Q: Which surface does this minibinder cover on its target, ORF-A from Alphabaculovirus?

The target sequence: MATIRNKSLLRSIEQENKFRQVPVSDLKKVSRAISILQQSNANLAKHVNNLQSYYERKYKNKVLELQADLQRKTQEIAQIQKDFVVEYLFIVRMDNCVYMFDDFSNVNAMLGEDKQCRVILCRISKSAAAERALVAALAVSKCQERVLINNNELIFQLSSDLDEFENEVRIIFS

The starting binder: SPPSPITREISAAISRELEAAIAEHEGRLASLAGKDPVGWRDAIEGTRADIATLKDFLAEVRAS

Folding the sequences together gives this model.
Amino acid sequence: MATIRNKSLLRSIEQENKFRQVPVSDLKKVSRAISILQQSNANLAKHVNNLQSYYERKYKNKVLELQADLQRKTQEIAQIQKDFVVEYLFIVRMDNCVYMFDDFSNVNAMLGEDKQCRVILCRISKSAAAERALVAALAVSKCQERVLINNNELIFQLSSDLDEFENEVRIIFS
Amino acid sequence: SPPSPITREISAAISRELEAAIAEHEGRLASLAGKDPVGWRDAIEGTRADIATLKDFLAEVRAS
Repeated sequence: MATIRNKSLLRSIEQENKFRQVPVSDLKKVSRAISILQQSNANLAKHVNNLQSYYERKYKNKVLELQADLQRKTQEIAQIQKDFVVEYLFIVRMDNCVYMFDDFSNVNAMLGEDKQCRVILCRISKSAAAERALVAALAVSKCQERVLINNNELIFQLSSDLDEFENEVRIIFS
Repeated sequence: SPPSPITREISAAISRELEAAIAEHEGRLASLAGKDPVGWRDAIEGTRADIATLKDFLAEVRAS
């Protein structure tokens, strides 16, 4: 350290002077050297502190700016994703039953288990829940007690009712 | 008249301390190379000025 270096110089001179006289001009040189070295150390410390402060402000400000930009863009992406959420409506017939799904994996599982199943409707919907409710309401409106509604399943007593219902569903969603 | 043994010893001690201080400042100046000039300009200029002051005094010590 610069302070340690100054003390080392003073100690060296003091050790030499215990048994010797030192000219006044040499003592003046030592005093001037100490002053110059002390000033140089103070200036160096000042420059280091100024640099540290500058970098702390620059980095902190830049990080805050980037974090704010990231947060804003993340919110924009979430809003875009919310505006473009795509839902599906699948209507599958098996015998006298109609099943309504919003996920192809459920449709694929049913088709794999029973080859007599067929897809009546497959469409992109803004609200699959609202369209399932509409389809269920249509079945009840046409068939009353001859159709049983159980969650996503419509059970028709008469196949002729279901044939007619299938056609009406295709017309409504065309 | 030639300098006394103690004068030569004192001048050598001062020269060693000045050379060490110059080397320290030159090392710091080299570490500042390629840094952002806006934030580092005062440090670079100040370090160069300090080196110049130390070198001027070292030359004075060696001439005497």

A: The binder's two helices lie along a helical stretch of the target, roughly Asp26 to Tyr55, and reach the preceding loop at Arg20. Charged residues cluster at the loop end, followed by a mix of nonpolar and polar side chains. All structures and binding effects here are computed predictions, not measurements.

Q: With the starting binder as the working design, what does glycine 39 to serine do?

A: The edit is predicted to be harmless. Glycine only grazes target Tyr54, whereas serine hydrogen-bonds to it, but binder Asp36 loses its salt bridge to target Lys58. Only improvements are carried forward, so glycine stays.

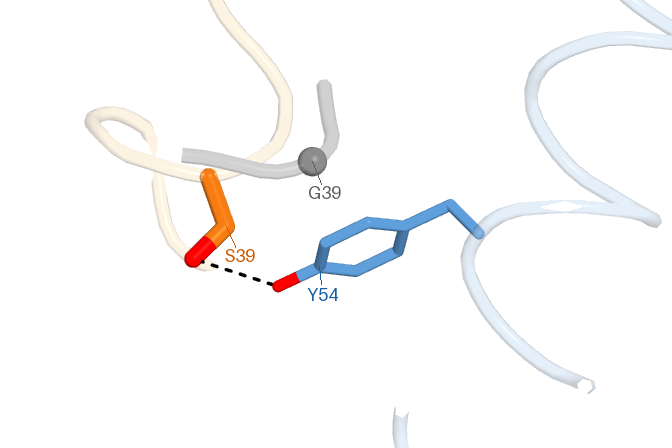
Glycine 39 to serine beside target Tyr54, with the old residue gray, the new orange and the target's residues blue. In every panel, a dashed line is a polar contact in that particular model; the text goes by what most predictions agree on, which may be fewer bonds.

Q: And isoleucine 6 to arginine?

A: This mutant is predicted to bind more weakly. Isoleucine rests against target Arg20, so a second positive charge may be repelled, though the new side chain cannot be placed reliably.

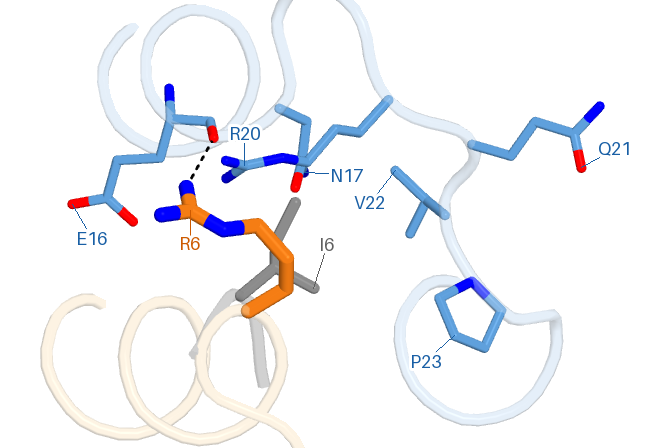
Isoleucine 6 to arginine near target Arg20 and Pro23.

Q: What about threonine 7 to arginine, histidine 25 to asparagine and glycine 39 to leucine together?

A: The modelled interface deteriorates. The original threonine and histidine hydrogen-bond to target Asp26 and Ser40, respectively. The mutant's geometry is uncertain, and no single edit can be blamed.

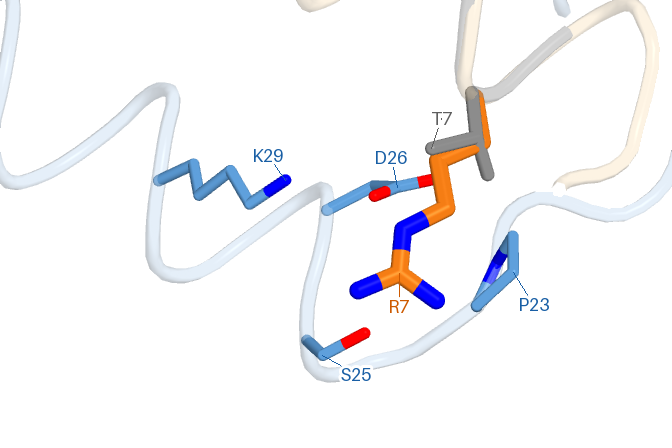
Threonine 7 to arginine, overlaid on the earlier pose, near target Asp26 and Lys29.

Q: How does glutamate 17 to tyrosine fare?

A: Predicted binding is about the same. Both side chains merely brush target Leu37, so the ring appears to find little to cover.

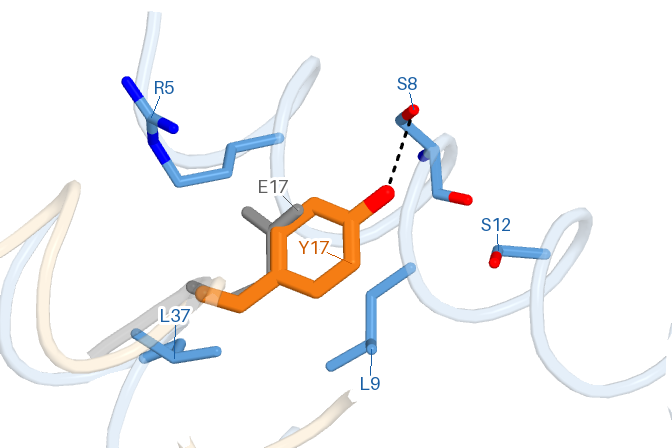
Glutamate 17 to tyrosine near target Arg5 and Leu37.

Q: And alanine 21 to glutamate?

A: It is predicted to be neutral. Alanine hardly reaches target Leu37; glutamate lies against it, hydrogen-bonds to target Ser40 and forms a salt bridge with target Arg5. The cost of stripping water from the charge may cancel these gains.

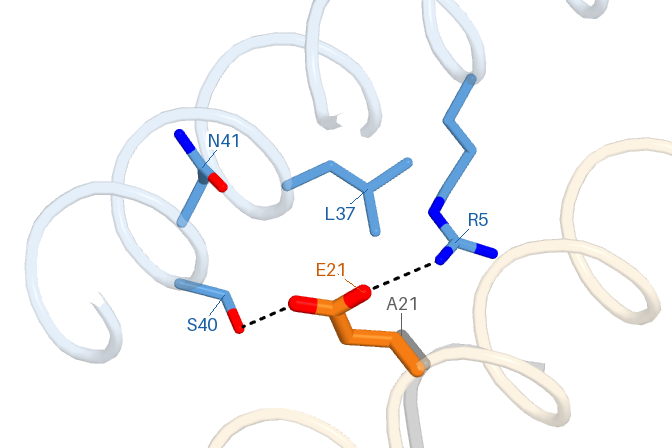
Alanine 21 to glutamate with target Arg5, Leu37 and Ser40.

Q: What comes of threonine 7 to asparagine, glutamate 24 to tyrosine and histidine 25 to leucine?

A: Together they are predicted to destabilize the complex. The hydrogen bonds to target Asp26 and Ser40 are again at stake, but without a dependable structure the cause stays open.

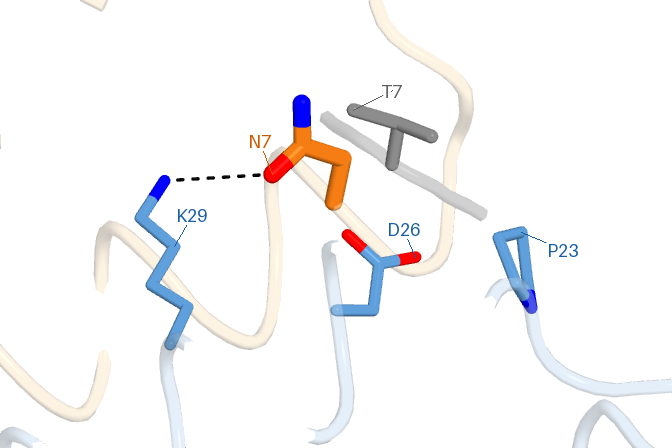
Threonine 7 to asparagine near target Asp26 and Lys29.

Q: And threonine 7 to serine alone?

A: Modelled binding holds steady. Serine keeps the hydrogen bond to target Asp26 while giving up threonine's packing, suggesting that the hydroxyl matters more than the methyl.

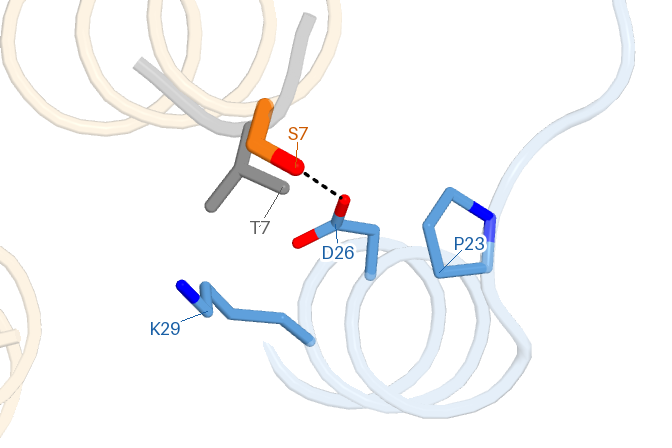
Threonine 7 to serine beside target Asp26.

Q: What about alanine 20 to arginine, aspartate 50 to glycine and glutamate 60 to arginine?

A: The combination is predicted to be very harmful. Alanine has no steady partner, but the aspartate hydrogen-bonds to target Asn43 and the glutamate pairs with target Arg32. Glycine may loosen the helix and the reversed charge may repel, though the mutant's arrangement is unresolved.

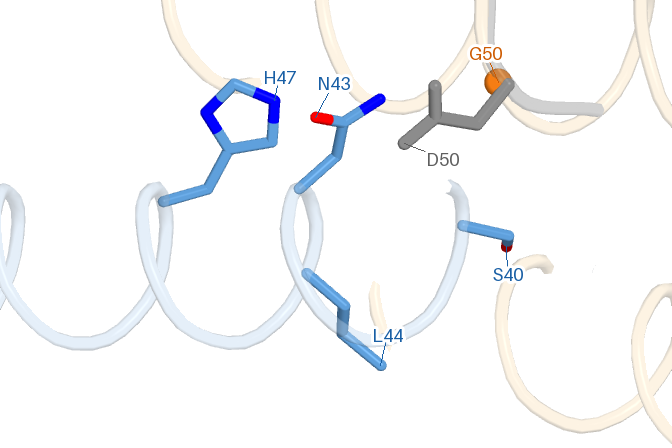
Aspartate 50 to glycine, overlaid on the earlier pose, near target Ser40 and Asn43.

Q: What does alanine 43 to isoleucine do?

A: This mutant is predicted to bind more tightly and becomes the working design. From the second helix, alanine reaches only target Leu51, while isoleucine also meets His47 and Val48. The larger nonpolar side chain probably fills spare room, outweighing some packing lost elsewhere.

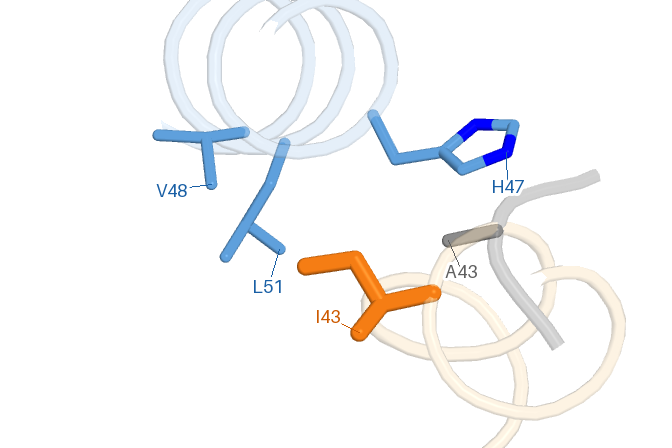
Alanine 43 to isoleucine with target His47, Val48 and Leu51.

Q: On that background, what about threonine 7 to tyrosine, glutamate 24 to aspartate and glycine 46 to histidine?

A: The modelled interface deteriorates sharply. Beforehand, the threonine bonds to target Asp26, the glutamate pairs with target Arg5 and the glycine skims target His47. Crowding or lost polar contacts could contribute, but the new positions are too uncertain to tell.

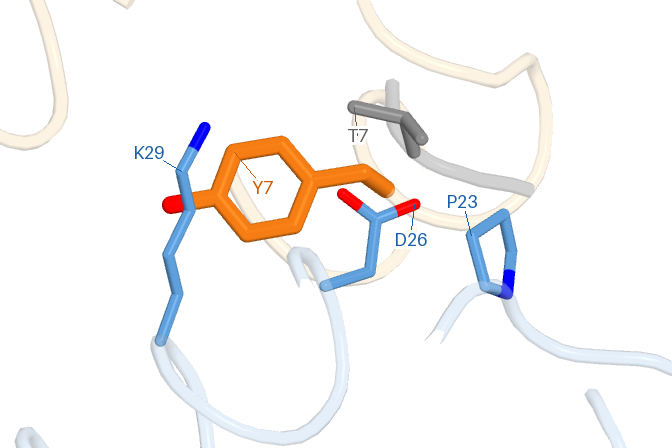
Threonine 7 to tyrosine near target Pro23 and Asp26.

Q: And aspartate 50 to leucine?

A: It is predicted to be harmless, with no gain, so aspartate stays. Leucine trades the hydrogen bond to target Asn43 for packing across Gln39, Ser40 and Asn43. Binder Arg28 picks up hydrogen bonds to target Asn43 and His47, perhaps compensating.

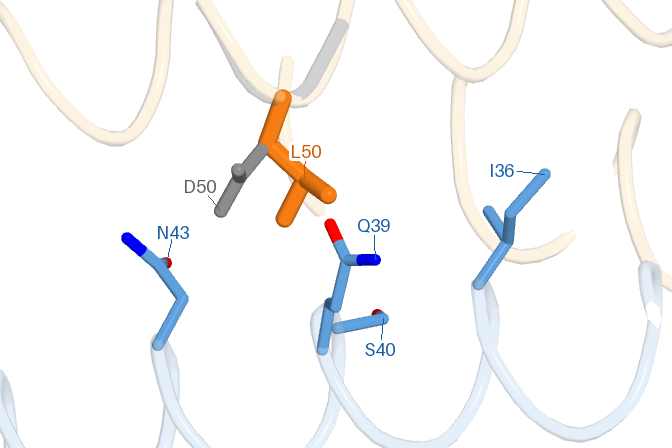
Aspartate 50 to leucine near target Gln39 and Asn43, with the old binder overlaid on the new pose.

Q: How does phenylalanine 57 to alanine fare?

A: It is predicted to bind far more weakly. The ring covers target Arg32, Ala33 and Ile36, a patch that a methyl group presumably cannot span, although the mutant has no trustworthy structure.

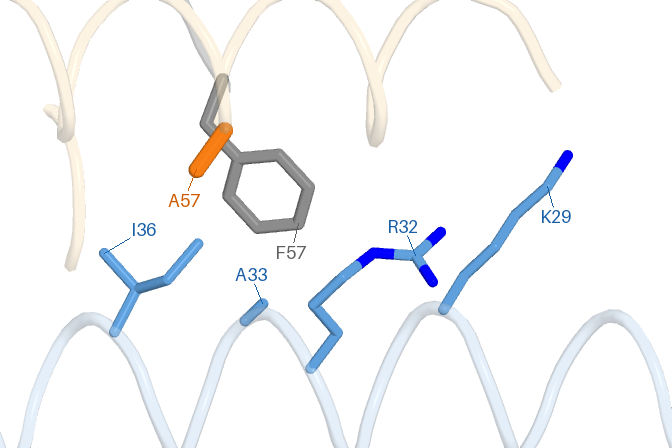
Phenylalanine 57 to alanine with target Arg32, Ala33 and Ile36.

Q: And arginine 28 to phenylalanine?

A: The edit is predicted to stabilize the complex and joins Ile43 in the working design. From the first helix, arginine leans on target Leu44 alone; phenylalanine extends to His47, Val48 and Leu51. This largely nonpolar patch seems better suited to a ring than a charge.

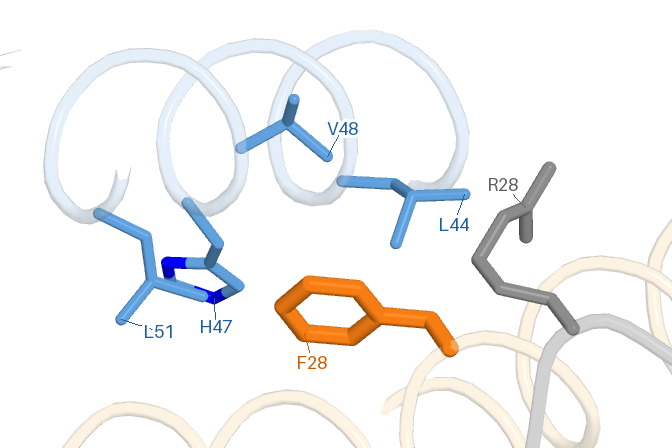
Arginine 28 to phenylalanine with target Leu44, His47, Val48 and Leu51.

Q: What about leucine 54 to phenylalanine?

A: That is predicted to be harmful. Leucine touches target Ser40, and the ring adds Ile36 and Leu37. However, binder Leu18 loses target Leu37 and binder His25 shifts its contacts, so the bulk may displace its neighbours.

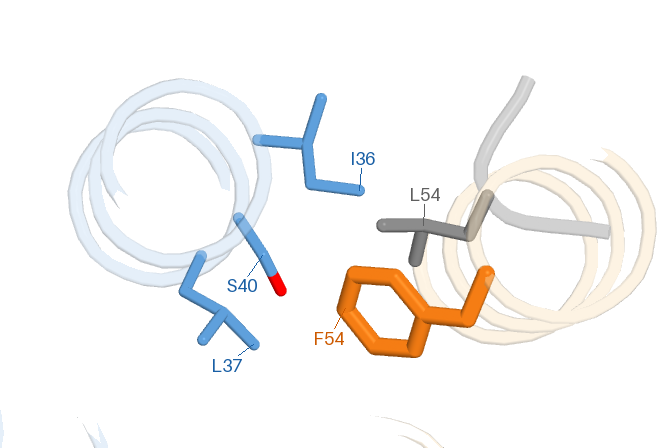
Leucine 54 to phenylalanine with target Ile36, Leu37 and Ser40.

Q: What does aspartate 50 to leucine do in this working design?

A: Here it is predicted to destabilize the complex greatly. The hydrogen bond to target Asn43 goes again, and packing against target Val48 and Tyr55 is lost. Unlike arginine, binder Phe28 cannot supply a replacement bond, which may explain why the same edit was tolerated earlier.

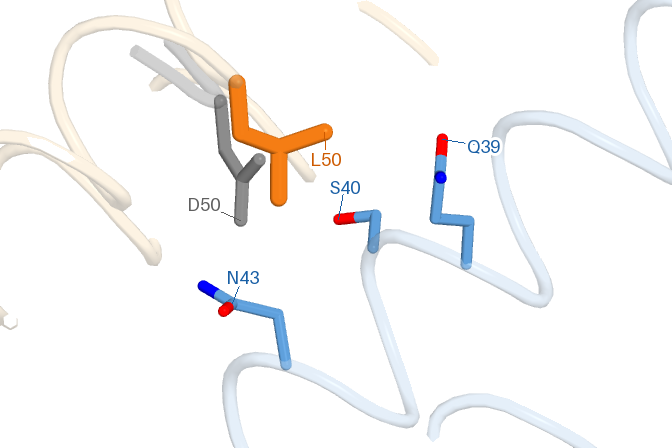
Aspartate 50 to leucine with target Gln39, Ser40 and Asn43.

Q: And glutamate 9 to aspartate?

A: Predicted binding is essentially unchanged. The shorter side chain loses the salt bridge to target Arg20 but also escapes the like charge of target Glu16, possibly an even trade.

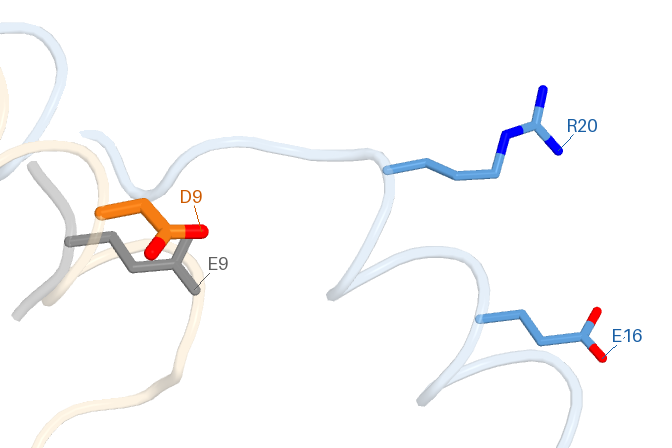
Glutamate 9 to aspartate near target Glu16 and Arg20.

Q: How about isoleucine 14 to phenylalanine?

A: Much weaker binding is predicted. Isoleucine nestles against target Lys29, Val30 and Ala33. The ring cannot be located with confidence and may simply be too large.

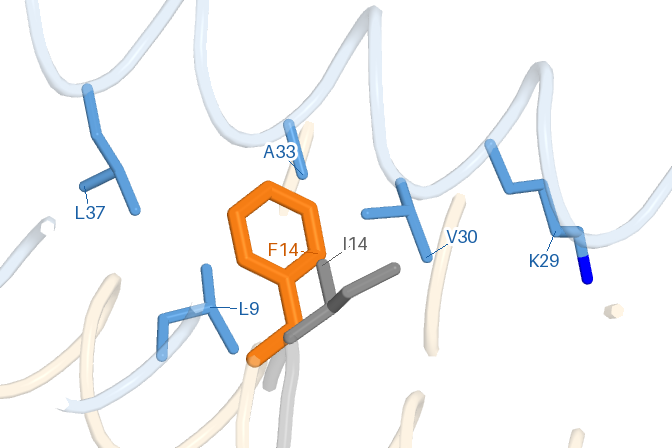
Isoleucine 14 to phenylalanine near target Lys29, Val30 and Ala33.

Q: What comes of glutamate 24 to lysine, histidine 25 to asparagine and tryptophan 40 to leucine?

A: The set is predicted to be helpful, and all three enter the working design. Lysine loses the salt bridge to target Arg5 but still touches Leu44. Asparagine hydrogen-bonds to the side chain of target Ser40, where histidine bonded to the backbone. Leucine keeps target Leu51 and Tyr54 while releasing Tyr55. Elsewhere, binder Asp50 gains a hydrogen bond to target His47. The helices may settle better, but no edit can be credited individually.

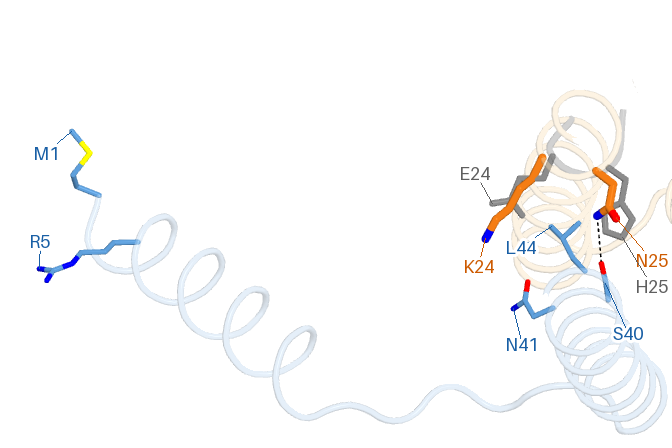
Histidine 25 to asparagine and glutamate 24 to lysine near target Arg5, Ser40 and Leu44.

Q: And isoleucine 14 to leucine?

A: The swap is predicted to be harmless and is not kept. Leucine covers the same target Lys29, Val30 and Ala33, suggesting that size matters more here than branching.

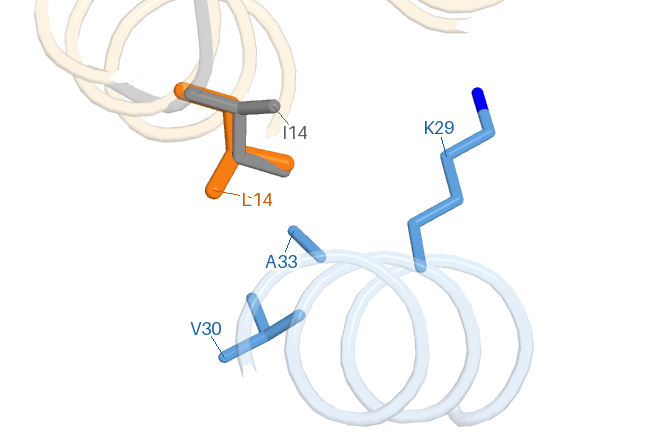
Isoleucine 14 to leucine with target Lys29, Val30 and Ala33.

Q: Which design is best overall?

A: The one carrying Lys24, Asn25, Phe28, Leu40 and Ile43. It is predicted to bind far more tightly than the start, with a confidently modelled interface.

Its sequence: SPPSPITREISAAISRELEAAIAKNEGFLASLAGKDPVGLRDIIEGTRADIATLKDFLAEVRAS

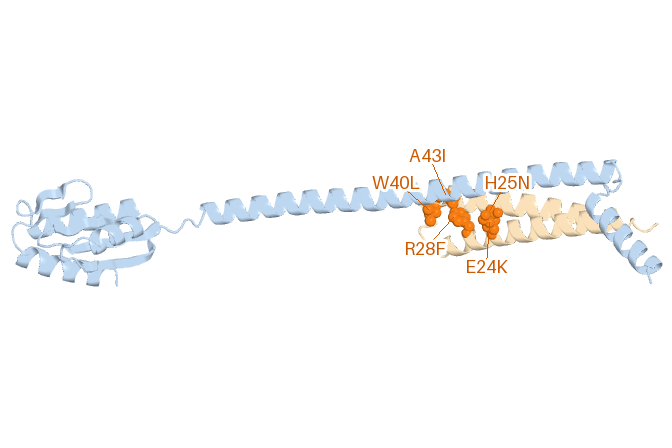
The final complex, with the target pale blue, the binder pale orange and side chains differing from the start as orange spheres.

Q: So what does this target want from a binder?

A: The predictions favor substantial nonpolar side chains over target Leu44, His47, Val48 and Leu51, supplied by binder Phe28 and Ile43. Around target Ala33, they favor keeping binder Phe57 and a medium aliphatic residue at position 14. Among polar contacts, they support a small hydroxyl residue at binder position 7 facing target Asp26, and binder Asp50 facing target Asn43, especially alongside binder Phe28. Binder Lys24, Asn25 and Leu40 are favored only as a set.

They disfavor phenylalanine at binder positions 14 and 54, arginine at 6 and alanine at 57. Extra contacts alone do not ensure tighter predicted binding: the best-supported gains come from covering nonpolar surface where there appears to be room.